An antibody aimed at this site on an N-acetyltransferase from Enterococcus faced two kinds of chemistry side by side. The end of a helix presented long, charged side chains, which are costly to strip of water, while the neighbouring loops presented prolines, leucines and aromatic rings. A single Fv had to accommodate both. All structures and binding outcomes described here were predicted by computation, not measured.

The target sequence was: MIRTARVEDAETINKLNKEELGYEMPLSETTKQLKYILAQPEIYVIDVYEEEGTRKVLGYVHAQKYATLLSPTLFNILALAVSSKAQHQGIGRRLMESVEKQGKERGYFGVRLNSGEHRNEAHRFYERIGYHSTKWQKQFQKRFSK

The starting Fv was: VH: QVQLQESGPGLVKPSETLSLTCTVSGFSVSDYSWHWVRQAPGKGLEWLGVIFSRGITVYNTPFTSRLTISVDTSKNQFSLKLSSVTAADTAVYYCARRWNGYFDHWGQGTLVTVSS VL: EIVLTQSPDFQSVTPKEKVTITCRASQSVGMWLHWYQQKPDQSPKLLIKHASKLESGIPSRFSGSGSGTDFTLTINSLEAEDAATYYCQQGQSFLVTFGQGTKLEIK

In silico complex, binder last:
């Protein structure tokens, strides 16, 4: 069953981020960010897949309104994570379909995302569910000192 | 196949709350976003607001303090409440679905008259 | 808020003639501009979606054009049944606005 995330999902999301995506952040910071995201439902969609029998959260998707001067408004996928223990059950597809449906409700033009250059399994997954790779991009970052 | 039908009182007294229900058939009310649009006699269409499938509501600015849109999944309905009505709220009220930017399904409309 | 201004507000027209109705947006809506026909005592009926795409079942005498801020609905050979009020609507985002309407009557 797919539902909107709740603040109580923060611990499971934090674990999914570490175990499936390779990102570590203190739980207190994940919780703080989740509260911020949930307070802005006009900008963000954050959905979880909850297993019906156990009520365990097995995956999540996080998307943002992608409003630019270069294209009609899209959703941009910020994260998609599914527990490796629950792979091959179509959970990732269902999470992505939830975002696509909400985009159509909002009148958005579509859904876009970037996927890391070496995430070949993810690339095959997105192609399988109907996404098309269009270009390569370099990521540039400048961090500010405190 | 797919039908939207408005229902509710046709007459409402000033200062009271206007309450309408839209019954949805052919779709689950929980699967789409649902809109209310009204039209005063002899006037144009005025969008009132929307409820999205996840329960988020967005209201047109003049109505943010008076308008509530809600969903009842057990009856496959969504509803409108407009508080503190005046004669200016006399209109035909339409429920509608918007998909890909345009309204593809409309109810037949129901006239609500605000009068003493 | 995006304001849609239609012109003219009212027009008395002769059958078989070409009719042009304009809609101007206060800021760009791209091609996310839609046209509806409304006959007396009826719900609005979708005619044109995304500026120029004719809705299924609508006669080919109706066409739409434009992008950005300036849009046009054209009826190339007016029929008596086209006497109605016409509305433009922007659908680029959450917030929805309609033009004020253009009423066409047959002479």
């Amino acid at each position: 069953m797919i539902r909107t995330a709740r603040v109580e999902d923060a611990e499971t999301i934090n674990k999914l981020n570490k175990e499936e995506l390779g990102y570590e952040m203190p739980l207190s910071e994940t919780t703080k960010q989740l509260k911020y995201i949930l307070a802005q439902p006009e900008i963000y969609v954050i959905d979880v897949y909850e297993e019906e029998g156990t009520r365990k959260v097995l995956g999540y998707v996080h998307a943002q309104k992608y409003a630019t001067l270069l294209s009609p408004t899209l959703f941009n996928i910020l994260a998609l994570a599914v527990s490796s223990k629950a792979q091959h059950q179509g959970i990732g597809r269902r999470l992505m379909e939830s975002v696509e449906k909400q985009g159509k409700e909002r009148g958005y033009f579509g859904v876009r995302l970037n996927s890391g250059e070496h995430r070949n399994e993810a690339h095959r997954f997105y192609e399988r569910i109907g996404y098309h790779s269009t270009k390569w991009q370099k990521q540039f970052q400048k961090r500010f000192s405190k | 196949q797919v039908q939207l039908q408005e229902s509710g009182p046709g007459l409402v007294k000033p200062s009271e709350t206007l309450s309408l229900t839209c019954t949805v058939s052919g779709f689950s009310v929980s699967d789409y976003s649902w809109h209310w649009v009204r039209q005063a006699p002899g006037k144009g269409l005025e969008w009132l607001g929307v409820i999205f499938s996840r329960g988020i509501t967005v209201y047109n600015t003049p109505f943010t303090s008076r308008l509530t849109i809600s969903v009842d999944t057990s009856k496959n309905q969504f509803s409108l409440k407009l508080s503190s009505v005046t004669a200016a709220d006399t209109a035909v009220y339409y429920c509608a679905r918007r998909w890909n930017g345009y309204f593809d399904h409309w109810g037949q409309g129901t006239l609500v008259t605000v009068s003493s | 808020e995006i304001v849609l201004t239609q012109s003219p507000d009212f027009q008395s027209v002769t059958p078989k003639e070409k009719v042009t109705i304009t809609c101007r947006a206060s800021q760009s809506v791209g091609m996310w501009l839609h046209w509806y026909q409304q006959k007396p005592d009826q719900s609005p009926k979708l005619l044109i979606k995304h500026a120029s795409k004719l809705e299924s079942g609508i006669p080919s005498r109706f066409s739409g054009s434009g992008s950005g801020t300036d849009f046009t609905l054209t009826i190339n050979s007016l029929e008596a049944e086209d006497a109605a009020t016409y509305y433009c609507q922007q659908g680029q985002s959450f917030l929805v606005t309609f033009g004020q309407g253009t009423k066409l009557e047959i002479k």

Residues are numbered sequentially along each chain, not by an antibody convention; binder residues carry VH or VL, and the rest belong to the target.

In the starting model, VH did most of the work on the helix. VH Phe52 lay against Glu105 and Arg106, and VH Trp99 against Lys104 and Glu105, amid hydrogen bonds from VH Asp31, VH Ser53, VH Arg98 and VH Asn100. VH Arg54 formed a salt bridge with Asp47 on a nearby strand. VL Trp32 covered Gly107 and Phe109 just past the helix, and VL Phe94 met Glu42, Arg106 and Tyr108. Each variant was built on, and compared with, the best design up to that point, here called the working design.

The VH Trp99Tyr variant's predicted engagement with the target faded. The tryptophan, in CDR-H3, had rested on Lys104 and Glu105, whose side chains offer a stretch of hydrocarbon beneath their charged tips. With tyrosine the complex could not be placed reliably, so the idea that a smaller ring covered this surface less well remained an inference.

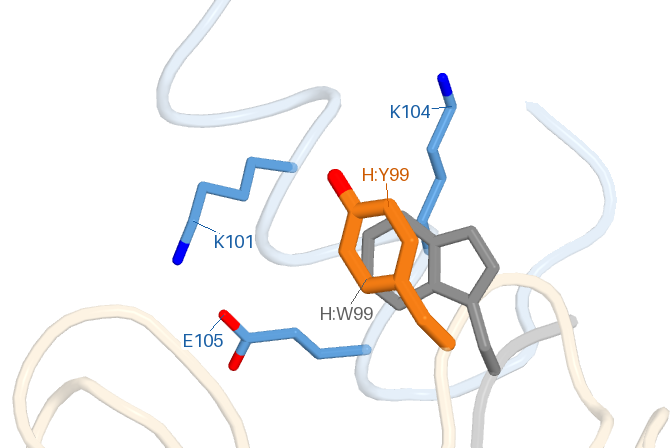
VH Trp99Tyr, with the old side chain in gray, the new one in orange, and target Lys101, Lys104 and Glu105 in blue. Each close-up shows one of several predicted models, with close polar atoms joined by dashes; some don't hold up in repeat predictions, and the text doesn't count them.

VH Trp99Leu seemed to hurt computed binding. Leucine kept the position hydrophobic but gave up the flat face that had met Lys104 and Glu105, and again no dependable pose emerged. Hydrophobicity alone was apparently not enough, and the tryptophan stayed.

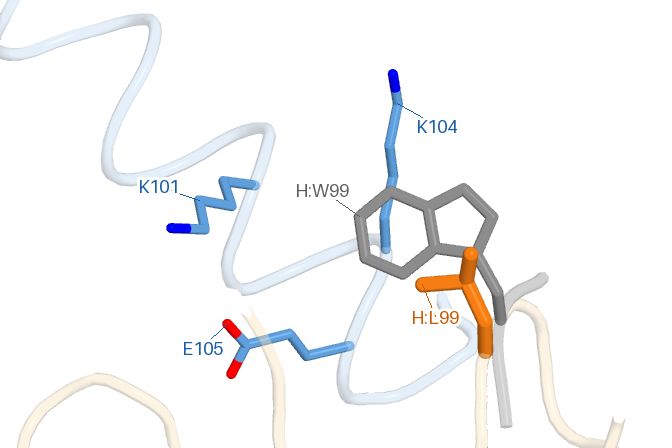
VH Trp99Leu beside target Lys101, Lys104 and Glu105.

With VL Gly30Phe, the binder was predicted to outperform the working design by a wide margin. The glycine in CDR-L1 had made no lasting contact, whereas the phenylalanine reached Ser71 and Pro72 in a target loop. Aromatic faces pair well with proline rings, and this one probably added a foothold away from the helix without burying any charge. The variant became the working design.

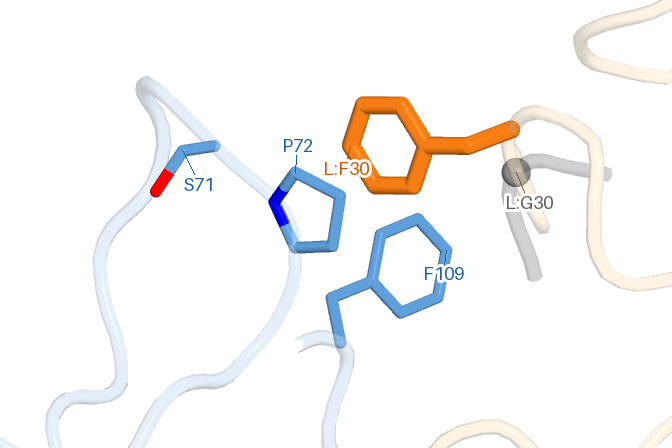
VL Gly30Phe with target Ser71, Pro72 and Phe109.

For VH Trp99Tyr, tried again on this new background, the predicted affinity declined. This time the pose could be read, and tyrosine touched the same residues that tryptophan now did: Lys101, Lys104 and Glu105. The partners therefore did not explain the loss, although the broader indole may have covered them more fully. Tryptophan was retained.

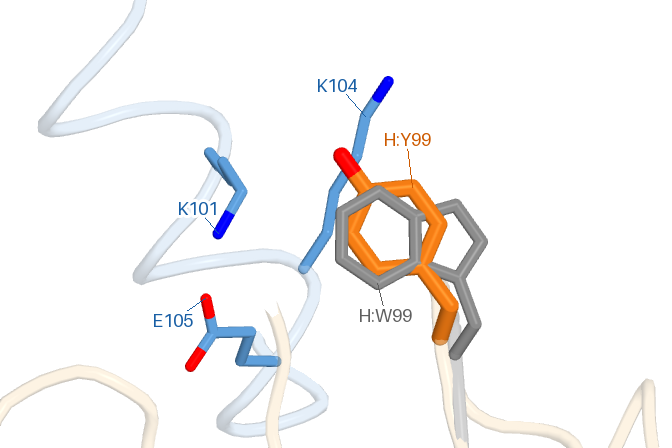
VH Trp99Tyr against target Lys101, Lys104 and Glu105.

The modelled binding of the VH Phe52Asn variant was far weaker than that of the working design. The CDR-H2 phenylalanine had spanned Glu105 and Arg106, and its replacement left no trustworthy pose. A polar amide might look a natural partner for two charged residues, but what they seemed to need here was a ring for their long side chains to lean on.

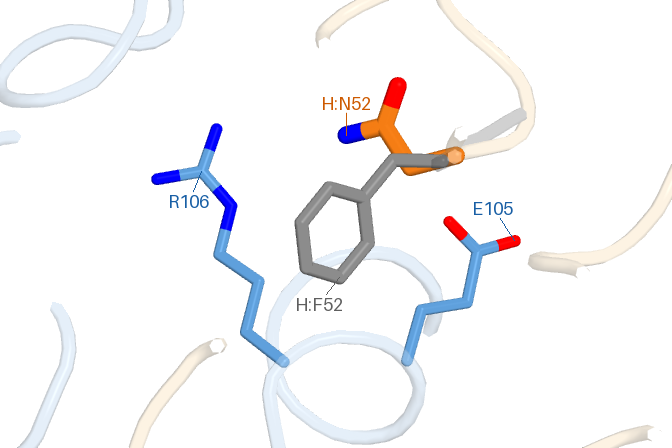
VH Phe52Asn beside target Glu105 and Arg106.

The VH Asp31Tyr variant's computed engagement fell sharply. This CDR-H1 aspartate had hydrogen-bonded to Lys101 through its backbone, which tyrosine could in principle also do, yet the variant's position on the target was uncertain. Losing a negative charge near the lysine may have mattered, or the ring may have been too bulky; this swap could not separate the two.

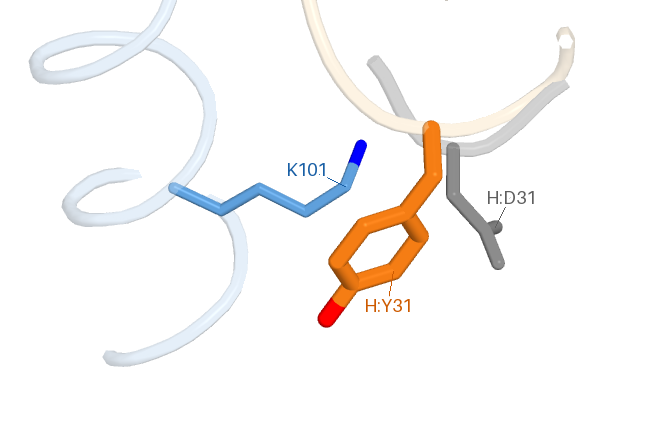
VH Asp31Tyr near target Lys101.

VL Trp32Ile seemed to help predicted binding. The CDR-L1 tryptophan had touched Gly107 and Phe109, while isoleucine kept only Phe109. Its neighbours gained, however: VL Phe30 extended to Leu70, and VL Met31 settled on Phe109. The smaller, branched side chain plausibly let the whole loop seat better against this nonpolar patch. Although VH Arg98 lost its hydrogen bond to the Arg106 backbone, the swap was carried forward.

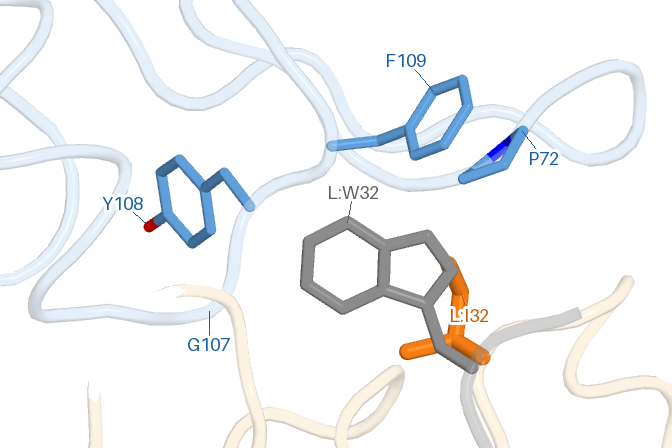
VL Trp32Ile among target Pro72, Gly107, Tyr108 and Phe109.

With VH Tyr32Leu, the binder was predicted to fall far short of the working design. Both side chains at this CDR-H1 position only grazed Lys101 and Glu105, and the variant even gained a hydrogen bond from VL Gln92 to Thr73. The contacts did not account for the drop. The tyrosine may have braced the surrounding VH loops, but that was conjecture.

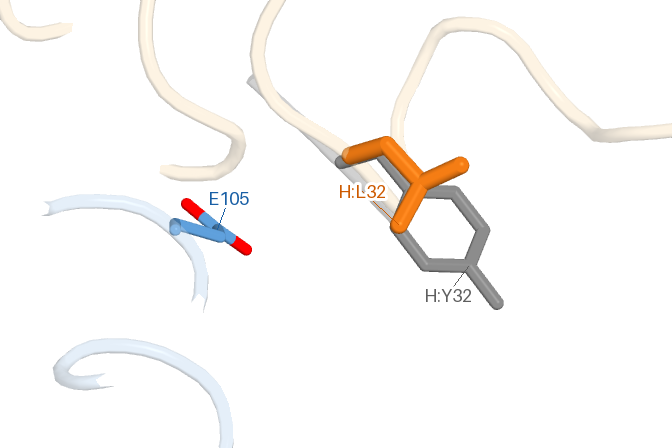
VH Tyr32Leu near target Glu105.

For VL Phe30Met, the computed affinity declined steeply. Methionine still met Ser71 and Pro72 but no longer reached Leu70, and the return of the hydrogen bond from VH Arg98 to the Arg106 backbone did not compensate. A flexible chain was probably a poor substitute for a rigid, flat ring against the proline, so phenylalanine stayed.

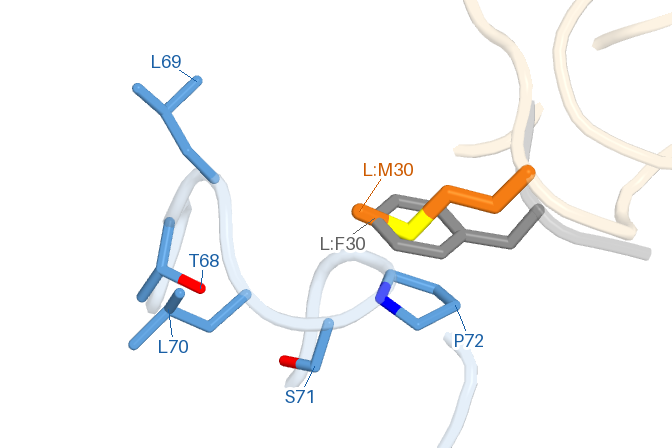
VL Phe30Met along target Thr68, Leu69, Leu70, Ser71 and Pro72.

The predicted binding of the VH Asn100His variant was on par with that of the working design. Both residues at this CDR-H3 position leaned on Lys104 and shared a main-chain hydrogen bond with it. A bond between two backbones can survive a change of side chain, which likely explained the tolerance. With no clear gain, asparagine was kept.

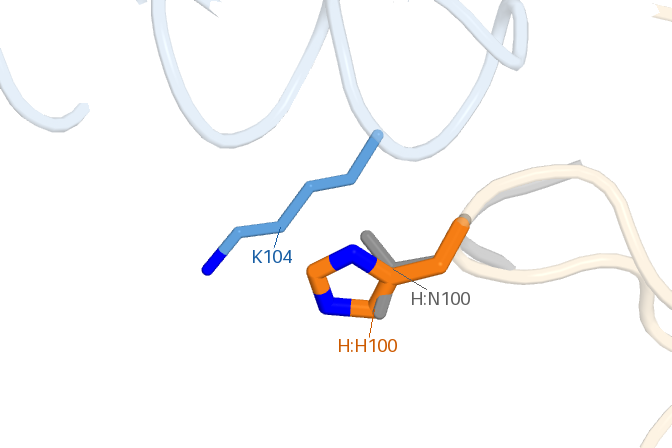
VH Asn100His beside target Lys104.

The VH Phe52Tyr variant's engagement was expected to weaken. The ring still lay across Glu105 and Arg106, but VL Phe94 lost touch with Glu42. The added hydroxyl may have been awkward to bury, or may have nudged the neighbouring packing. Taken with the asparagine result, this suggested a preference for a plain, nonpolar ring.

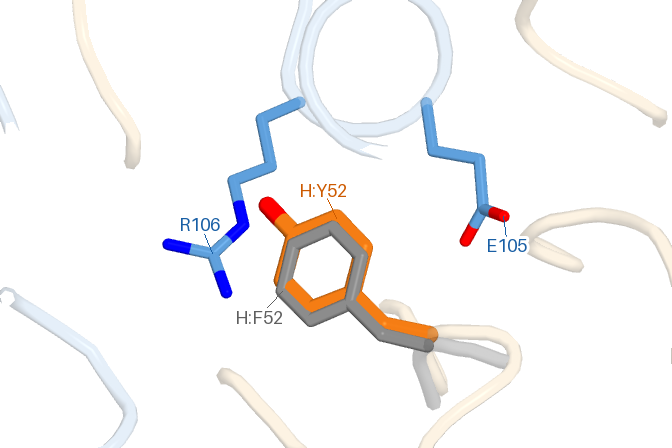
VH Phe52Tyr with target Glu105 and Arg106.

VL Ser93Gly appeared to help modelled binding. The CDR-L3 serine had no persistent partner on the target, but glycine formed a backbone-to-backbone hydrogen bond with Arg106. Glycine can adopt conformations that are strained for other residues, and this freedom may have turned the main chain toward the helix end. VH Arg98 also gained packing against Arg106 and a hydrogen bond to the Glu105 backbone, while VH Arg54 shifted from Gln102 to Arg3 and VL Phe30 let go of Leu70. The swap joined the working design.

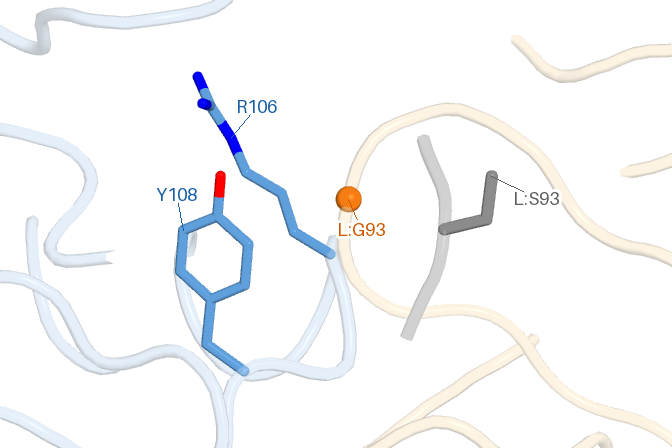
VL Ser93Gly near target Arg106 and Tyr108, with the old binder laid onto the new pose.

With VL Phe30Asp, the binder underperformed the working design in the prediction. Aspartate kept Pro72 but lost Ser71, and both VL Met31 and VL Ile32 came away from Pro72, although VL Gln92 picked up Tyr108. A short, strongly hydrated carboxylate presumably suited this uncharged loop poorly. Like glycine and methionine, it lacked an aromatic face to offer the proline.

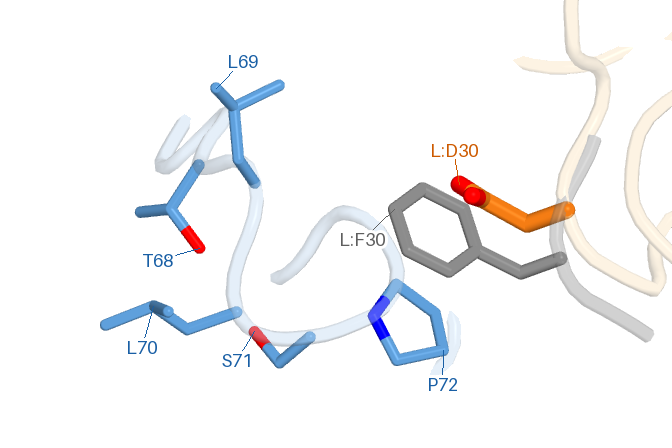
VL Phe30Asp along target Thr68, Leu69, Leu70, Ser71 and Pro72.

For VL Gly91His, the predicted affinity declined. The CDR-L3 glycine had only brushed Arg106 and Gly107, whereas histidine pressed against Gly107 and hydrogen-bonded to its backbone. Meanwhile VH Arg98 lost its hold on both Glu105 and Arg106, and VH Arg54 moved from Arg3 back to Gln102. The added bulk seemed to cost more around the helix end than the new bond repaid, and glycine stayed.

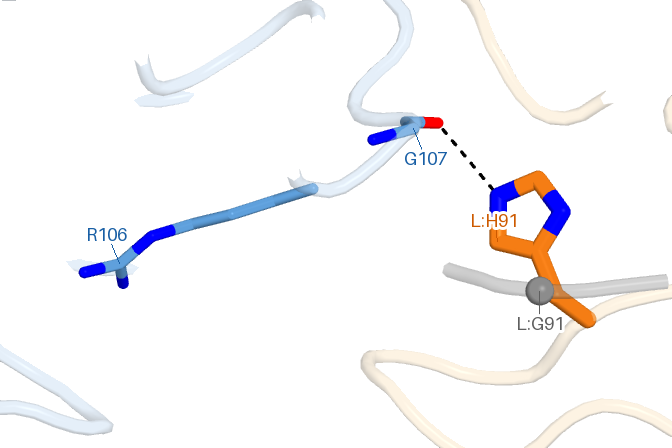
VL Gly91His beside target Arg106 and Gly107.

The best design overall thus carried VL Gly30Phe, VL Trp32Ile and VL Ser93Gly, with VH unchanged. It was predicted to bind far better than the start, and its interface was modelled with confidence.

Its sequence was: VH: QVQLQESGPGLVKPSETLSLTCTVSGFSVSDYSWHWVRQAPGKGLEWLGVIFSRGITVYNTPFTSRLTISVDTSKNQFSLKLSSVTAADTAVYYCARRWNGYFDHWGQGTLVTVSS VL: EIVLTQSPDFQSVTPKEKVTITCRASQSVFMILHWYQQKPDQSPKLLIKHASKLESGIPSRFSGSGSGTDFTLTINSLEAEDAATYYCQQGQGFLVTFGQGTKLEIK

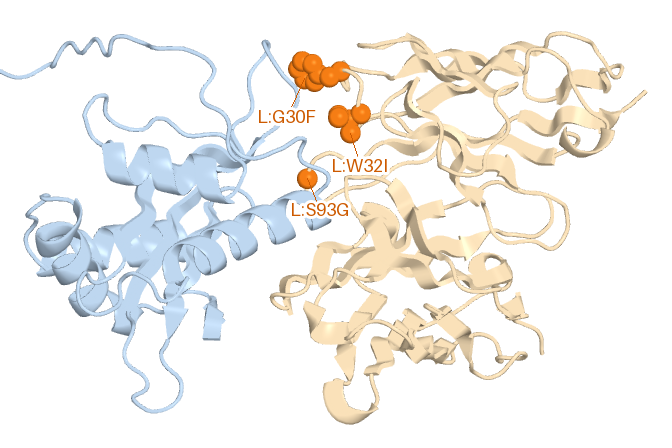
The whole final complex, with the target in pale blue, the binder in pale orange and the side chains that differ from the start as orange spheres.

On the target's charged helix, the predictions favored broad aromatic side chains: tryptophan at VH 99 across Lys101, Lys104 and Glu105, and phenylalanine at VH 52 across Glu105 and Arg106. Polar contacts surrounded them, including a salt bridge from VH Asp31 to Lys101 in the final model. VH Ser53 and VH Arg98 bonded to Glu105, VH Arg54 paired with Asp47, and VL Phe94 rested on Glu42 and Arg106, though none of these four was varied. On the target's loops, the preference was for an aromatic ring at VL 30 against Ser71 and Pro72, with a compact hydrophobic residue at VL 32 against Pro72 and Phe109. Near the helix end, glycine was favored at VL 91 and VL 93, while VH 100, bonded through its backbone, accepted asparagine or histidine.

The predictions argued against shrinking VH Trp99, adding polarity at VH 52, putting a flexible or charged side chain at VL 30, and placing bulky rings at VH 31, VL 32 or VL 91. They also favored keeping VH Tyr32, whose replacement by leucine was costly even though it hardly met the target.